# Editing a nanobody against thioredoxin-dependent peroxiredoxin

The target is thioredoxin-dependent peroxiredoxin: MPLKEGDKAPDFHSTSVDAGGERPVGLGDYAGKTLVLYFYPKDDTPGCTKEACSFRDMSGEFAAAGAAILGVSPDSAVSHGKFIGKYQLPFPLMADEDHAIATAYGVWKEKSMYGKTYMGVERTTFVIDGKGVIRRIFPKVKVEGHVAEVLKSIAEL

Starting nanobody, numbered sequentially rather than by an antibody scheme: QVQLQESGGGLVQPGGSLRLSCAASGFTFSNYWMYWVRQAPEKGLEWVSTISSKSGDTYYKDSVKGRFTVSRDNAKNTLYLQMNSLKPEDAAQYYCAAMGSSGYGYYVYRGQGTQVTVSS

Co-folded model of the target and the binder:
């Protein structure tokens, strides 16, 4: 069944990458904190770069709101490190190479391009409160204006 | 253990200047973006300024652009905010903050803050 607002967020455990290197991460590490968990298809592509840079540029607003940002894609930890370094992203990216986390969140979906089908991440953002409850879901994200919309929704919690 | 300690606040007249400092310890300061946030009475925390870890790129809330300058000294693990042309609406408790992650999740580190009061 698809996740809805009010559901407990599915647990996760994987590797995250930030400027300080690779570290283990799990949902429990965000206990007591609002978490913005955003799923994107692939590092260093035009839409995904625009989204990440928008979160970066507004990171001070999220810090003031007490909200953590964690990005998730099927890319490797090495790819995440390069993406973070290239665009100076101030928040971590979590590796989901086997797409198990995207699957648990219901965002690993069939896509079609030029008559070919493939599995991939549907761009989706979850706002999860400090008790692990999903408070907001932004499915099928259009990148323009999205980060500001997420920030506004946190102020209304 | 991460610690951030703000200093340099005080009472100034409108149009005056203050320089805030934030001494950091317990993490690799040079790897992290640093933030100034503030809180006026009965208001939430408000972002003021950001400085990146490596390139030293700076970002400002529109209302402080041209009046405030954020800087850092990575050798001294210290963050600064030069505040010029202070206005009554700048009066607040000012906090430095770091955004980062560890194997134990995301966290925002903030100190106890330093008070800035603007009155004639």
């Amino acid at each position: 069944m698809p996740l809805k607002e009010g559901d407990k967020a599915p647990d996760f455990h994987s590797t995250s990458v930030d400027a300080g290197g690779e570290r283990p991460v799990g949902l429990g590490d965000y206990a007591g904190k609002t978490l913005v968990l955003y799923f994107y298809p692939k590092d260093d592509t035009p839409g995904c770069t625009k989204e990440a840079c928008s979160f970066r540029d507004m990171s001070g607003e999220f810090a003031a709101a007490g909200a953590a940002i964690l990005g998730v894609s099927p890319d490797s930890a090495v790819s995440h490190g390069k993406f973070i370094g290239k665009y100076q992203l101030p928040f971590p990216l979590m590796a989901d190479e086997d797409h198990a986390i995207a699957t648990a969140y219901g965002v690993w979906k069939e896509k079609s391009m030029y008559g070919k089908t493939y599995m991939g991440v549907e761009r989706t953002t979850f706002v999860i409160d400090g008790k692990g409850v999903i408070r907001r879901i932004f499915p099928k994200v259009k990148v323009e204006g999205h980060v500001a919309e997420v920030l506004k929704s946190i102020a209304e919690l | 253990q991460v610690q951030l300690q703000e200093s340099g606040g005080g009472l100034v007249q409108p149009g005056g200047s203050l320089r805030l400092s934030c001494a950091a310890s317990g993490f690799t300061f040079s790897n992290y973006w640093m933030y100034w946030v503030r809180q006026a009475p009965e208001k939430g925390l408000e972002w003021v300024s950001t400085i990146s870890s490596k390139s030293g790129d700076t970002y400002y809330k529109d209302s402080v652009k041209g009046r405030f300058t954020v800087s850092r000294d990575n050798a001294k693990n210290t963050l600064y905010l030069q505040m010029n042309s202070l206005k009554p609406e700048d009066a607040a408790q000012y906090y430095c903050a770091a955004m980062g992650s560890s194997g134990y999740g995301y966290y925002v580190y903030r100190g106890q803050g330093t008070q800035v009061t603007v009155s004639s």

All structures and outcomes here are computed predictions, not measurements.

## Candidate 1

The predicted interface for Trp33→Met + Gly105→Tyr is far worse than that of the parent, here the starting design. Trp33, in the binder's CDR1 loop, rests against target Arg56, Gln88 and Pro90, while Gly105 in CDR3 makes no lasting contact. The variant cannot be placed reliably, so either the loss of the broad indole ring or the added loop bulk could be responsible.

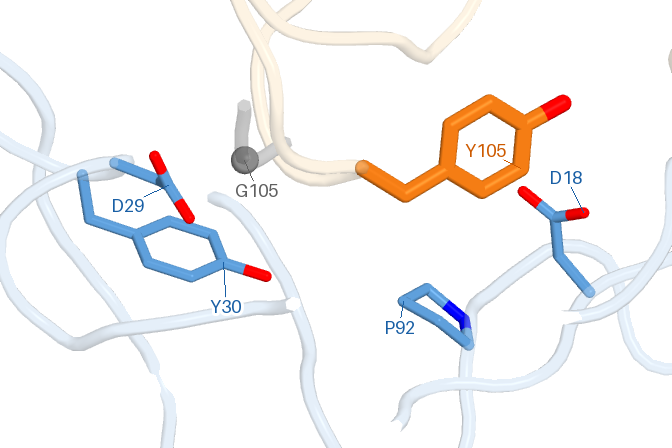
Gly105→Tyr overlaid on the parent's pose, with the old residue gray, the new one orange and target Asp18, Asp29, Tyr30 and Pro92 blue. In every panel, a dashed line is a polar contact in that particular model; the discussion ignores those that don't recur across predictions.

## Candidate 2

The Ser101→Lys + Gly103→Glu variant is predicted to bind far less tightly than the parent. Both original CDR3 residues graze target Arg23, and Ser101 also brushes target Asp18. The new charges look complementary to these neighbors, but no dependable pose emerges. The loop may lack room for long side chains.

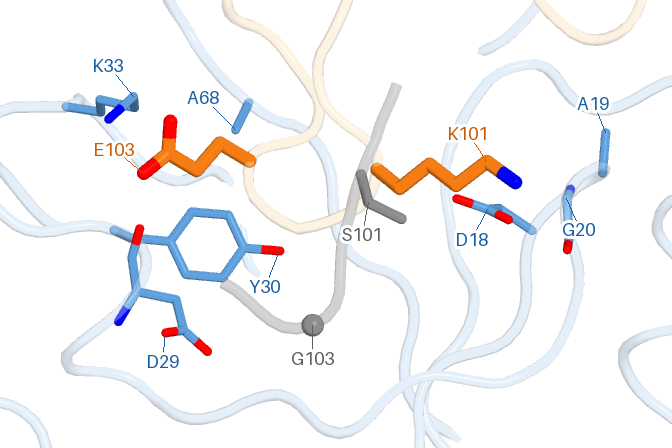
Ser101→Lys + Gly103→Glu overlaid on the parent's pose, with target residues including Asp18, Asp29 and Lys33.

## Candidate 3

The Tyr35→Glu + Gly105→Met variant is dropped, with far worse predicted binding. In the parent, CDR1 Tyr35 hydrogen-bonds to target Ser59 and lies against the helix at Ser59 and Gly60. The variant's placement is uncertain, but a carboxylate probably covers that surface poorly. Enlarging binder Gly105 may also contribute.

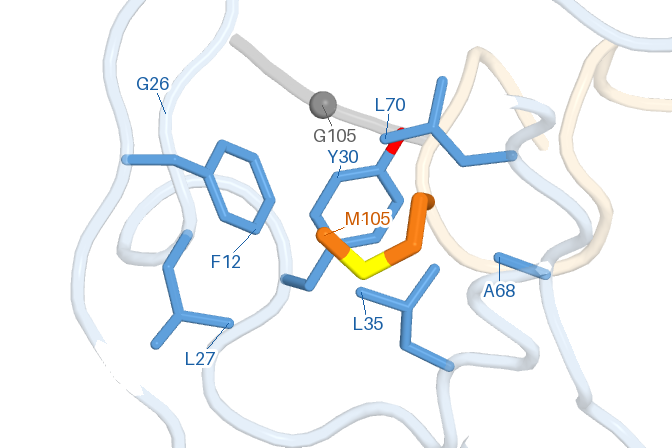
Gly105→Met overlaid on the parent's pose, with target residues including Leu27, Tyr30 and Ala68.

## Candidate 4

When introduced into this binder, Asn31→Val + Tyr106→Arg severely impairs predicted binding and leaves the pose unresolved. CDR1 Asn31 only skims target Ala19, whereas CDR3 Tyr106 sits against target Tyr30 and Ala68. A flexible, charged arginine plausibly suits this largely nonpolar patch less than a ring does, though the two effects cannot be separated.

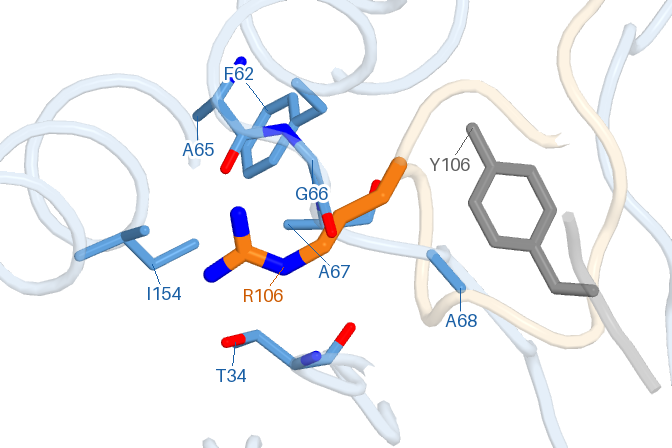
Tyr106→Arg overlaid on the parent's pose, with target residues including Phe62, Ala67 and Ala68.

## Candidate 5

The Ser52→Met + Tyr107→His edits sharply reduce predicted affinity. CDR2 Ser52 lightly touches target Gln88, as CDR3 Tyr107 does target Lys33. With no reliable pose for the variant, these marginal contacts do not explain so large a loss.

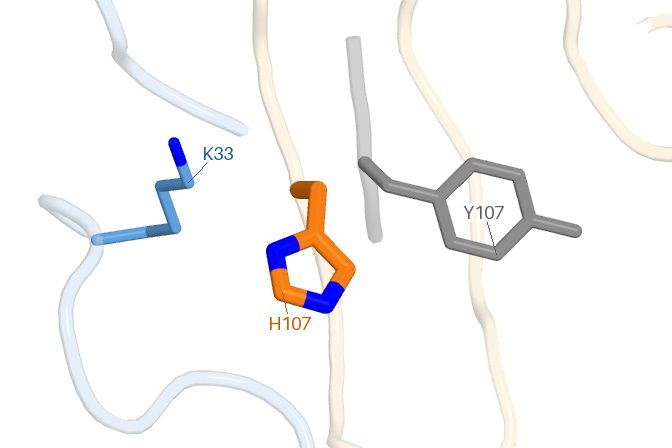
Tyr107→His beside target Lys33.

## Candidate 6

The main effect of Tyr35→His + Ser52→Asn is a weaker predicted interaction, with no well-defined pose. Histidine is aromatic and can hydrogen-bond, but it may be too short to reproduce tyrosine's contacts with target Ser59 and Gly60. The CDR2 edit near target Gln88 could share responsibility.

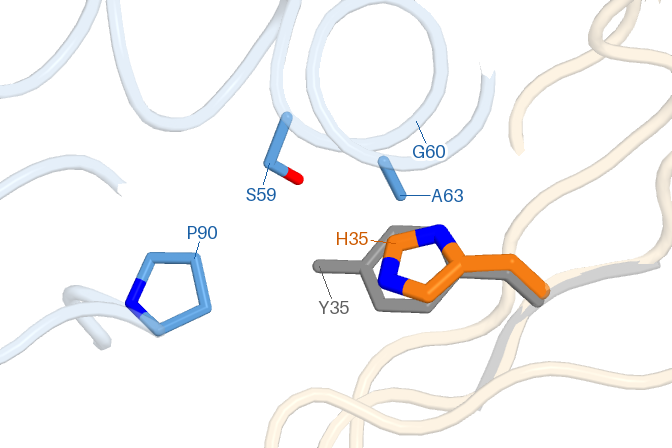
Tyr35→His with target Ser59, Gly60, Ala63 and Pro90.

## Candidate 7

The computed interface for Tyr35→Asn + Gly103→Gln is worse than the parent's. Asparagine removes the ring that covers target Ser59 and Gly60, and glutamine replaces a flexible glycine near target Arg23. Either could matter, and the new contacts are too uncertain to read.

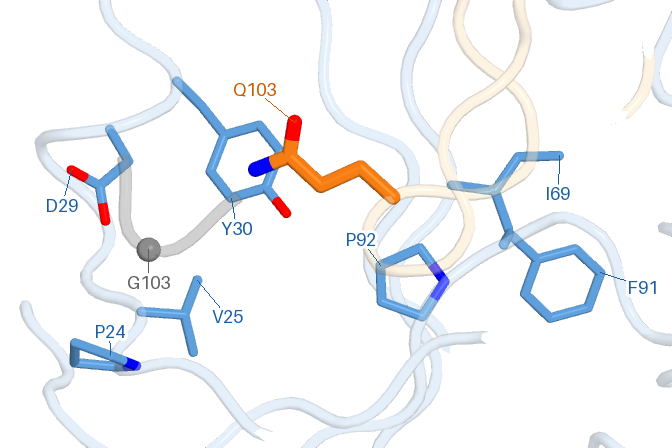
Gly103→Gln overlaid on the parent's pose, with target residues including Pro24, Asp29 and Tyr30.

## Candidate 8

The Tyr104→Gly variant is predicted to bind more tightly and becomes the parent. This CDR3 tyrosine only grazes target Pro24 and Asp29, and glycine still brushes Asp29. The binder shifts and gains packing elsewhere: Tyr35 against target Ala63, Ser101 against target Arg23 and Tyr106 against target Pro92. Trading a bulky, little-used side chain for backbone freedom apparently lets other residues settle closer.

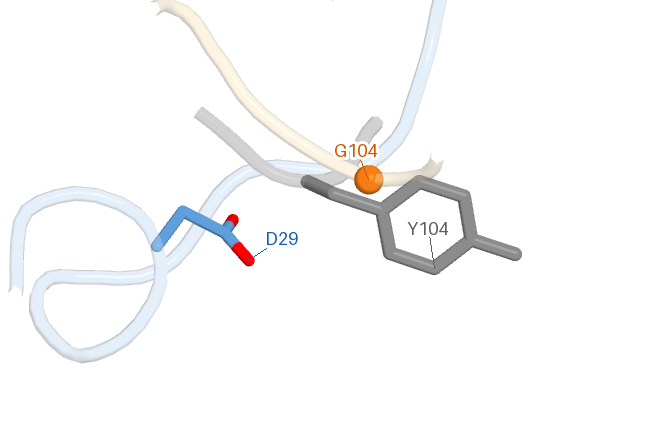
Tyr104→Gly beside target Asp29.

## Candidate 9

The Tyr35→Asn + Val108→Trp variant is discarded, as its predicted binding is far worse and its pose unclear. Binder Tyr35 now spans target Ser59, Gly60 and Ala63. CDR3 Val108 also meets Ala63 and makes a backbone hydrogen bond to target Lys33. Asparagine may leave the helix uncovered, while tryptophan may crowd it.

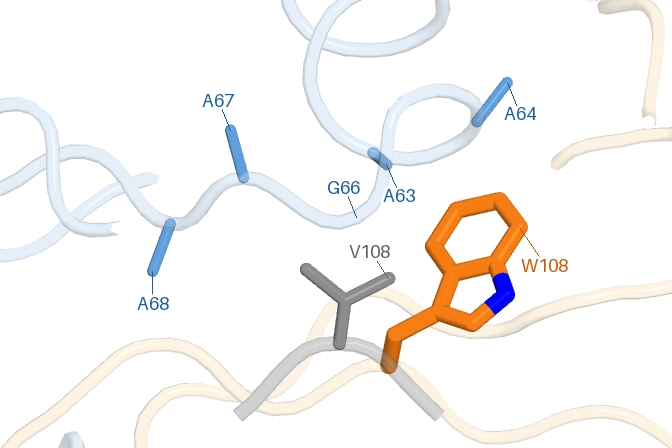
Val108→Trp with target Ala63, Ala64, Gly66, Ala67 and Ala68.

## Candidate 10

In this binder, Tyr32→Phe + Tyr35→Phe greatly impairs modelled binding. Each edit removes only a CDR1 hydroxyl. Phe32 loses the hydrogen bond to target Asp18, and Phe35 loses the one to target Ser59, staying against Ser59 and Gly60 but leaving Ala63.

The pose shifts, giving framework Val37, Leu45 and Trp47 new contacts with target Gly60, Ala65 and Glu61, respectively. Meanwhile binder Trp47, Ser101 and Tyr106 part from target Gly60, Arg23 and Tyr30. One or both hydroxyls probably help hold the binder in register.

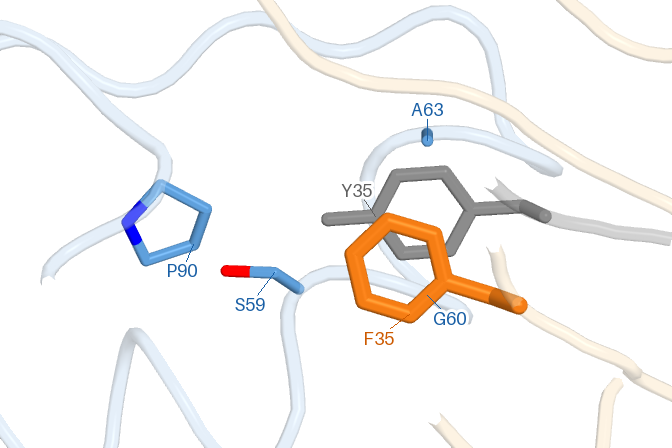
Tyr35→Phe with target Ser59, Gly60, Ala63 and Pro90.

## Candidate 11

The Tyr35→Gln + Val108→Ile edits strongly reduce expected affinity, and no trustworthy pose results. Isoleucine is a modest enlargement beside target Ala63, whereas glutamine gives up the ring over target Ser59 and Gly60. Although the edits are paired, the result fits the idea that a polar group alone cannot replace this tyrosine.

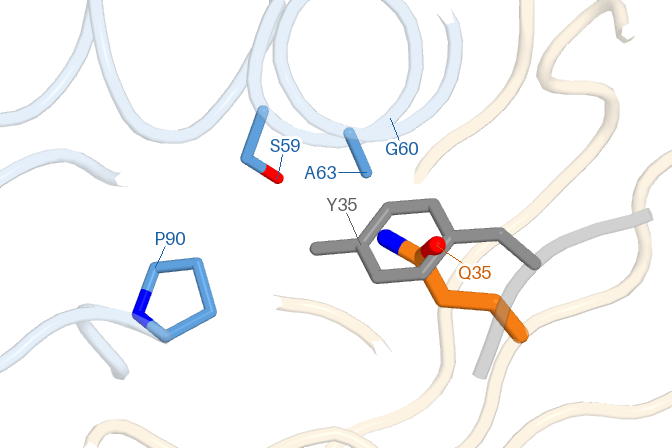
Tyr35→Gln with target Ser59, Gly60, Ala63 and Pro90.

## Candidate 12

The upshot of Asp57→Asn + Tyr107→Asp is a far weaker predicted interaction. Binder Asp57 in CDR2 has no stable contact, but Tyr107 in this parent lies against target Asp29 and Lys33. An aspartate there may be repelled by Asp29, though the variant's pose is too uncertain to confirm it.

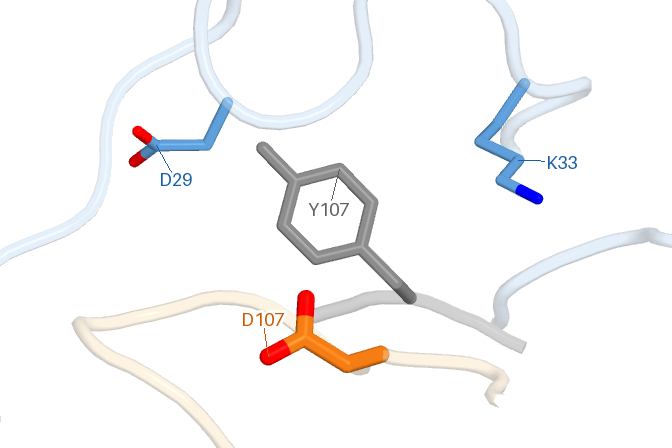
Tyr107→Asp overlaid on the parent's pose, with target Asp29 and Lys33.

## Candidate 13

The predicted interface for Asp57→Ile + Val108→Met is better than the parent's, and both edits carry forward. Ile57 brushes target Gln88. Met108 keeps the contact with target Ala63 but not the backbone hydrogen bond to target Lys33.

Binder Tyr59 now packs against the target's own Asp57 and hydrogen-bonds to it. In exchange, binder Tyr35 and Val37 leave target Ala63 and Ala64, and binder Ser55 loses its hydrogen bond to Gln88. Replacing a CDR2 carboxylate with a nonpolar group may ease the approach to the target's aspartate, but neither edit is tested alone.

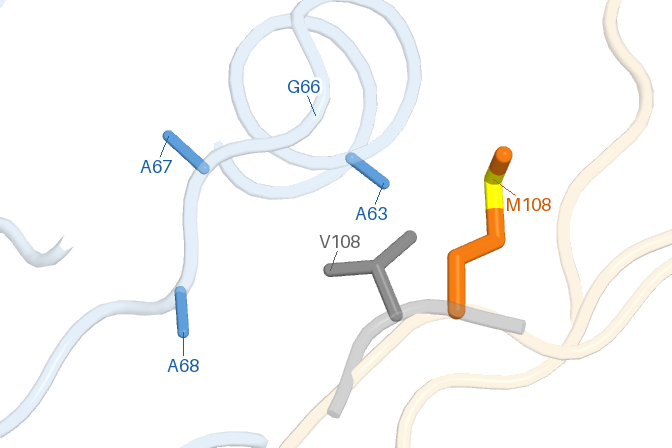
Val108→Met with target Ala63, Gly66, Ala67 and Ala68.

## Candidate 14

The Trp33→Gln + Ile57→Leu variant is predicted to bind about as tightly as the parent, which is retained. Gln33 keeps tryptophan's contact with target Pro90, loses those with Arg56 and Gln88, and hydrogen-bonds to target Ser59. Leu57 leans on Arg56 instead of grazing Gln88.

Binder Ser101 and Tyr106 also engage target Asp18, and binder Tyr107 hydrogen-bonds to the backbone of target Asp29. These gains seem to offset the missing indole.

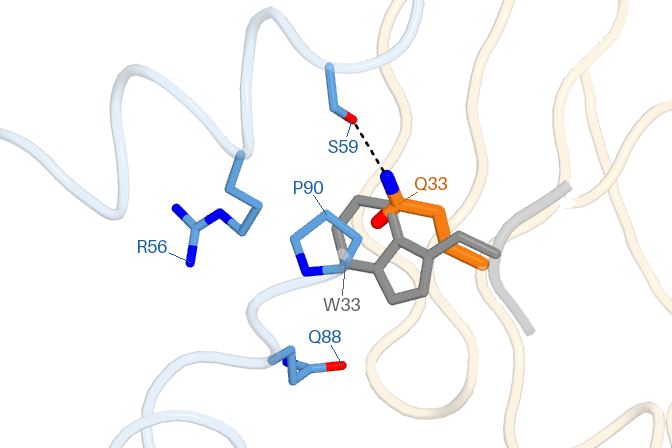
Trp33→Gln with target Arg56, Ser59, Gln88 and Pro90.

## Candidate 15

The Ser102→Gly + Tyr107→Ser variant is kept as the new parent, with better predicted binding. Binder position 102 has no persistent contact before or after, and Ser107 rests against target Lys33 as the tyrosine does. The contacts do not explain the gain, although a slimmer, more flexible CDR3 may fit more easily.

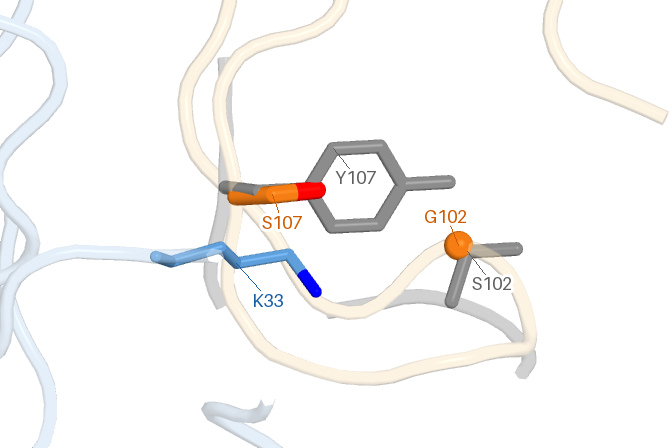
Ser102→Gly + Tyr107→Ser with target Lys33.

## Candidate 16

Introducing Tyr59→Gly + Tyr106→Met severely impairs predicted binding. Glycine removes the hydrogen bonds from CDR2 Tyr59 to target Arg56 and Asp57. Binder Tyr106 lies against target Tyr30, Ala68 and Pro92 and hydrogen-bonds to the backbone of Pro90, whereas methionine merely skims target Lys33. Binder Ser101 and Ser107 also lose their packing against target Arg23 and Lys33. Both tyrosines look like anchors, though their separate contributions are unknown.

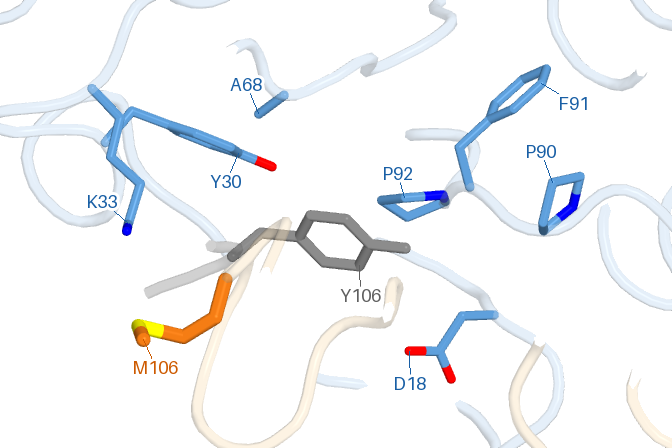
Tyr106→Met with target residues including Tyr30, Lys33, Ala68, Pro90 and Pro92.

## Final design

Candidate 15 is the best overall, with far better predicted binding than the start and a confidently modelled interface. It carries Asp57→Ile + Ser102→Gly + Tyr104→Gly + Tyr107→Ser + Val108→Met.

Final sequence: QVQLQESGGGLVQPGGSLRLSCAASGFTFSNYWMYWVRQAPEKGLEWVSTISSKSGITYYKDSVKGRFTVSRDNAKNTLYLQMNSLKPEDAAQYYCAAMGSGGGGYSMYRGQGTQVTVSS

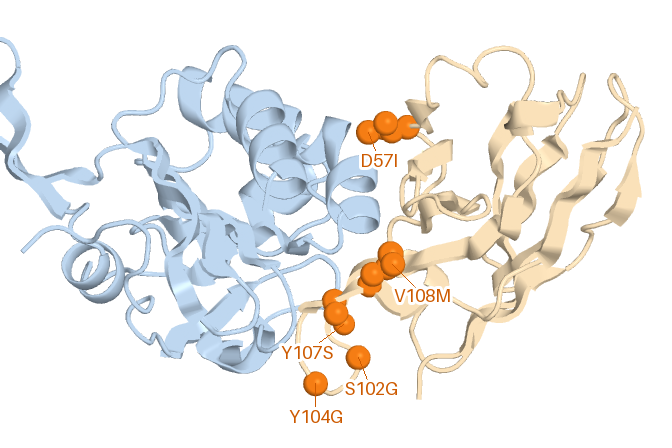
The final complex, with the target pale blue, the binder pale orange and side chains that differ from the start as orange spheres.

## What this target wants from a binder

The predictions favor tyrosines that both pack and hydrogen-bond: binder Tyr35 at target Ser59 and Gly60, Tyr59 at target Arg56 and Asp57, and Tyr106 at target Tyr30, Ala68, Pro90 and Pro92. Binder Trp33 covers target Arg56, Gln88 and Pro90, although glutamine serves about as well when paired with Leu57.

Nonpolar binder residues supply further packing, with Leu45, Trp47, Met99 and Met108 along the target helix from Gly60 to Ala64, and Ile57 against target Gln88. Small residues are favored in CDR3, most clearly Gly104, and also Gly102 and Ser107 together.

The predictions argue against replacing binder Tyr35 or Tyr106, enlarging Gly103 or Gly105, or adding charge to CDR3. Each of these cautions rests on paired edits, and the most repeatedly supported is to keep Tyr35.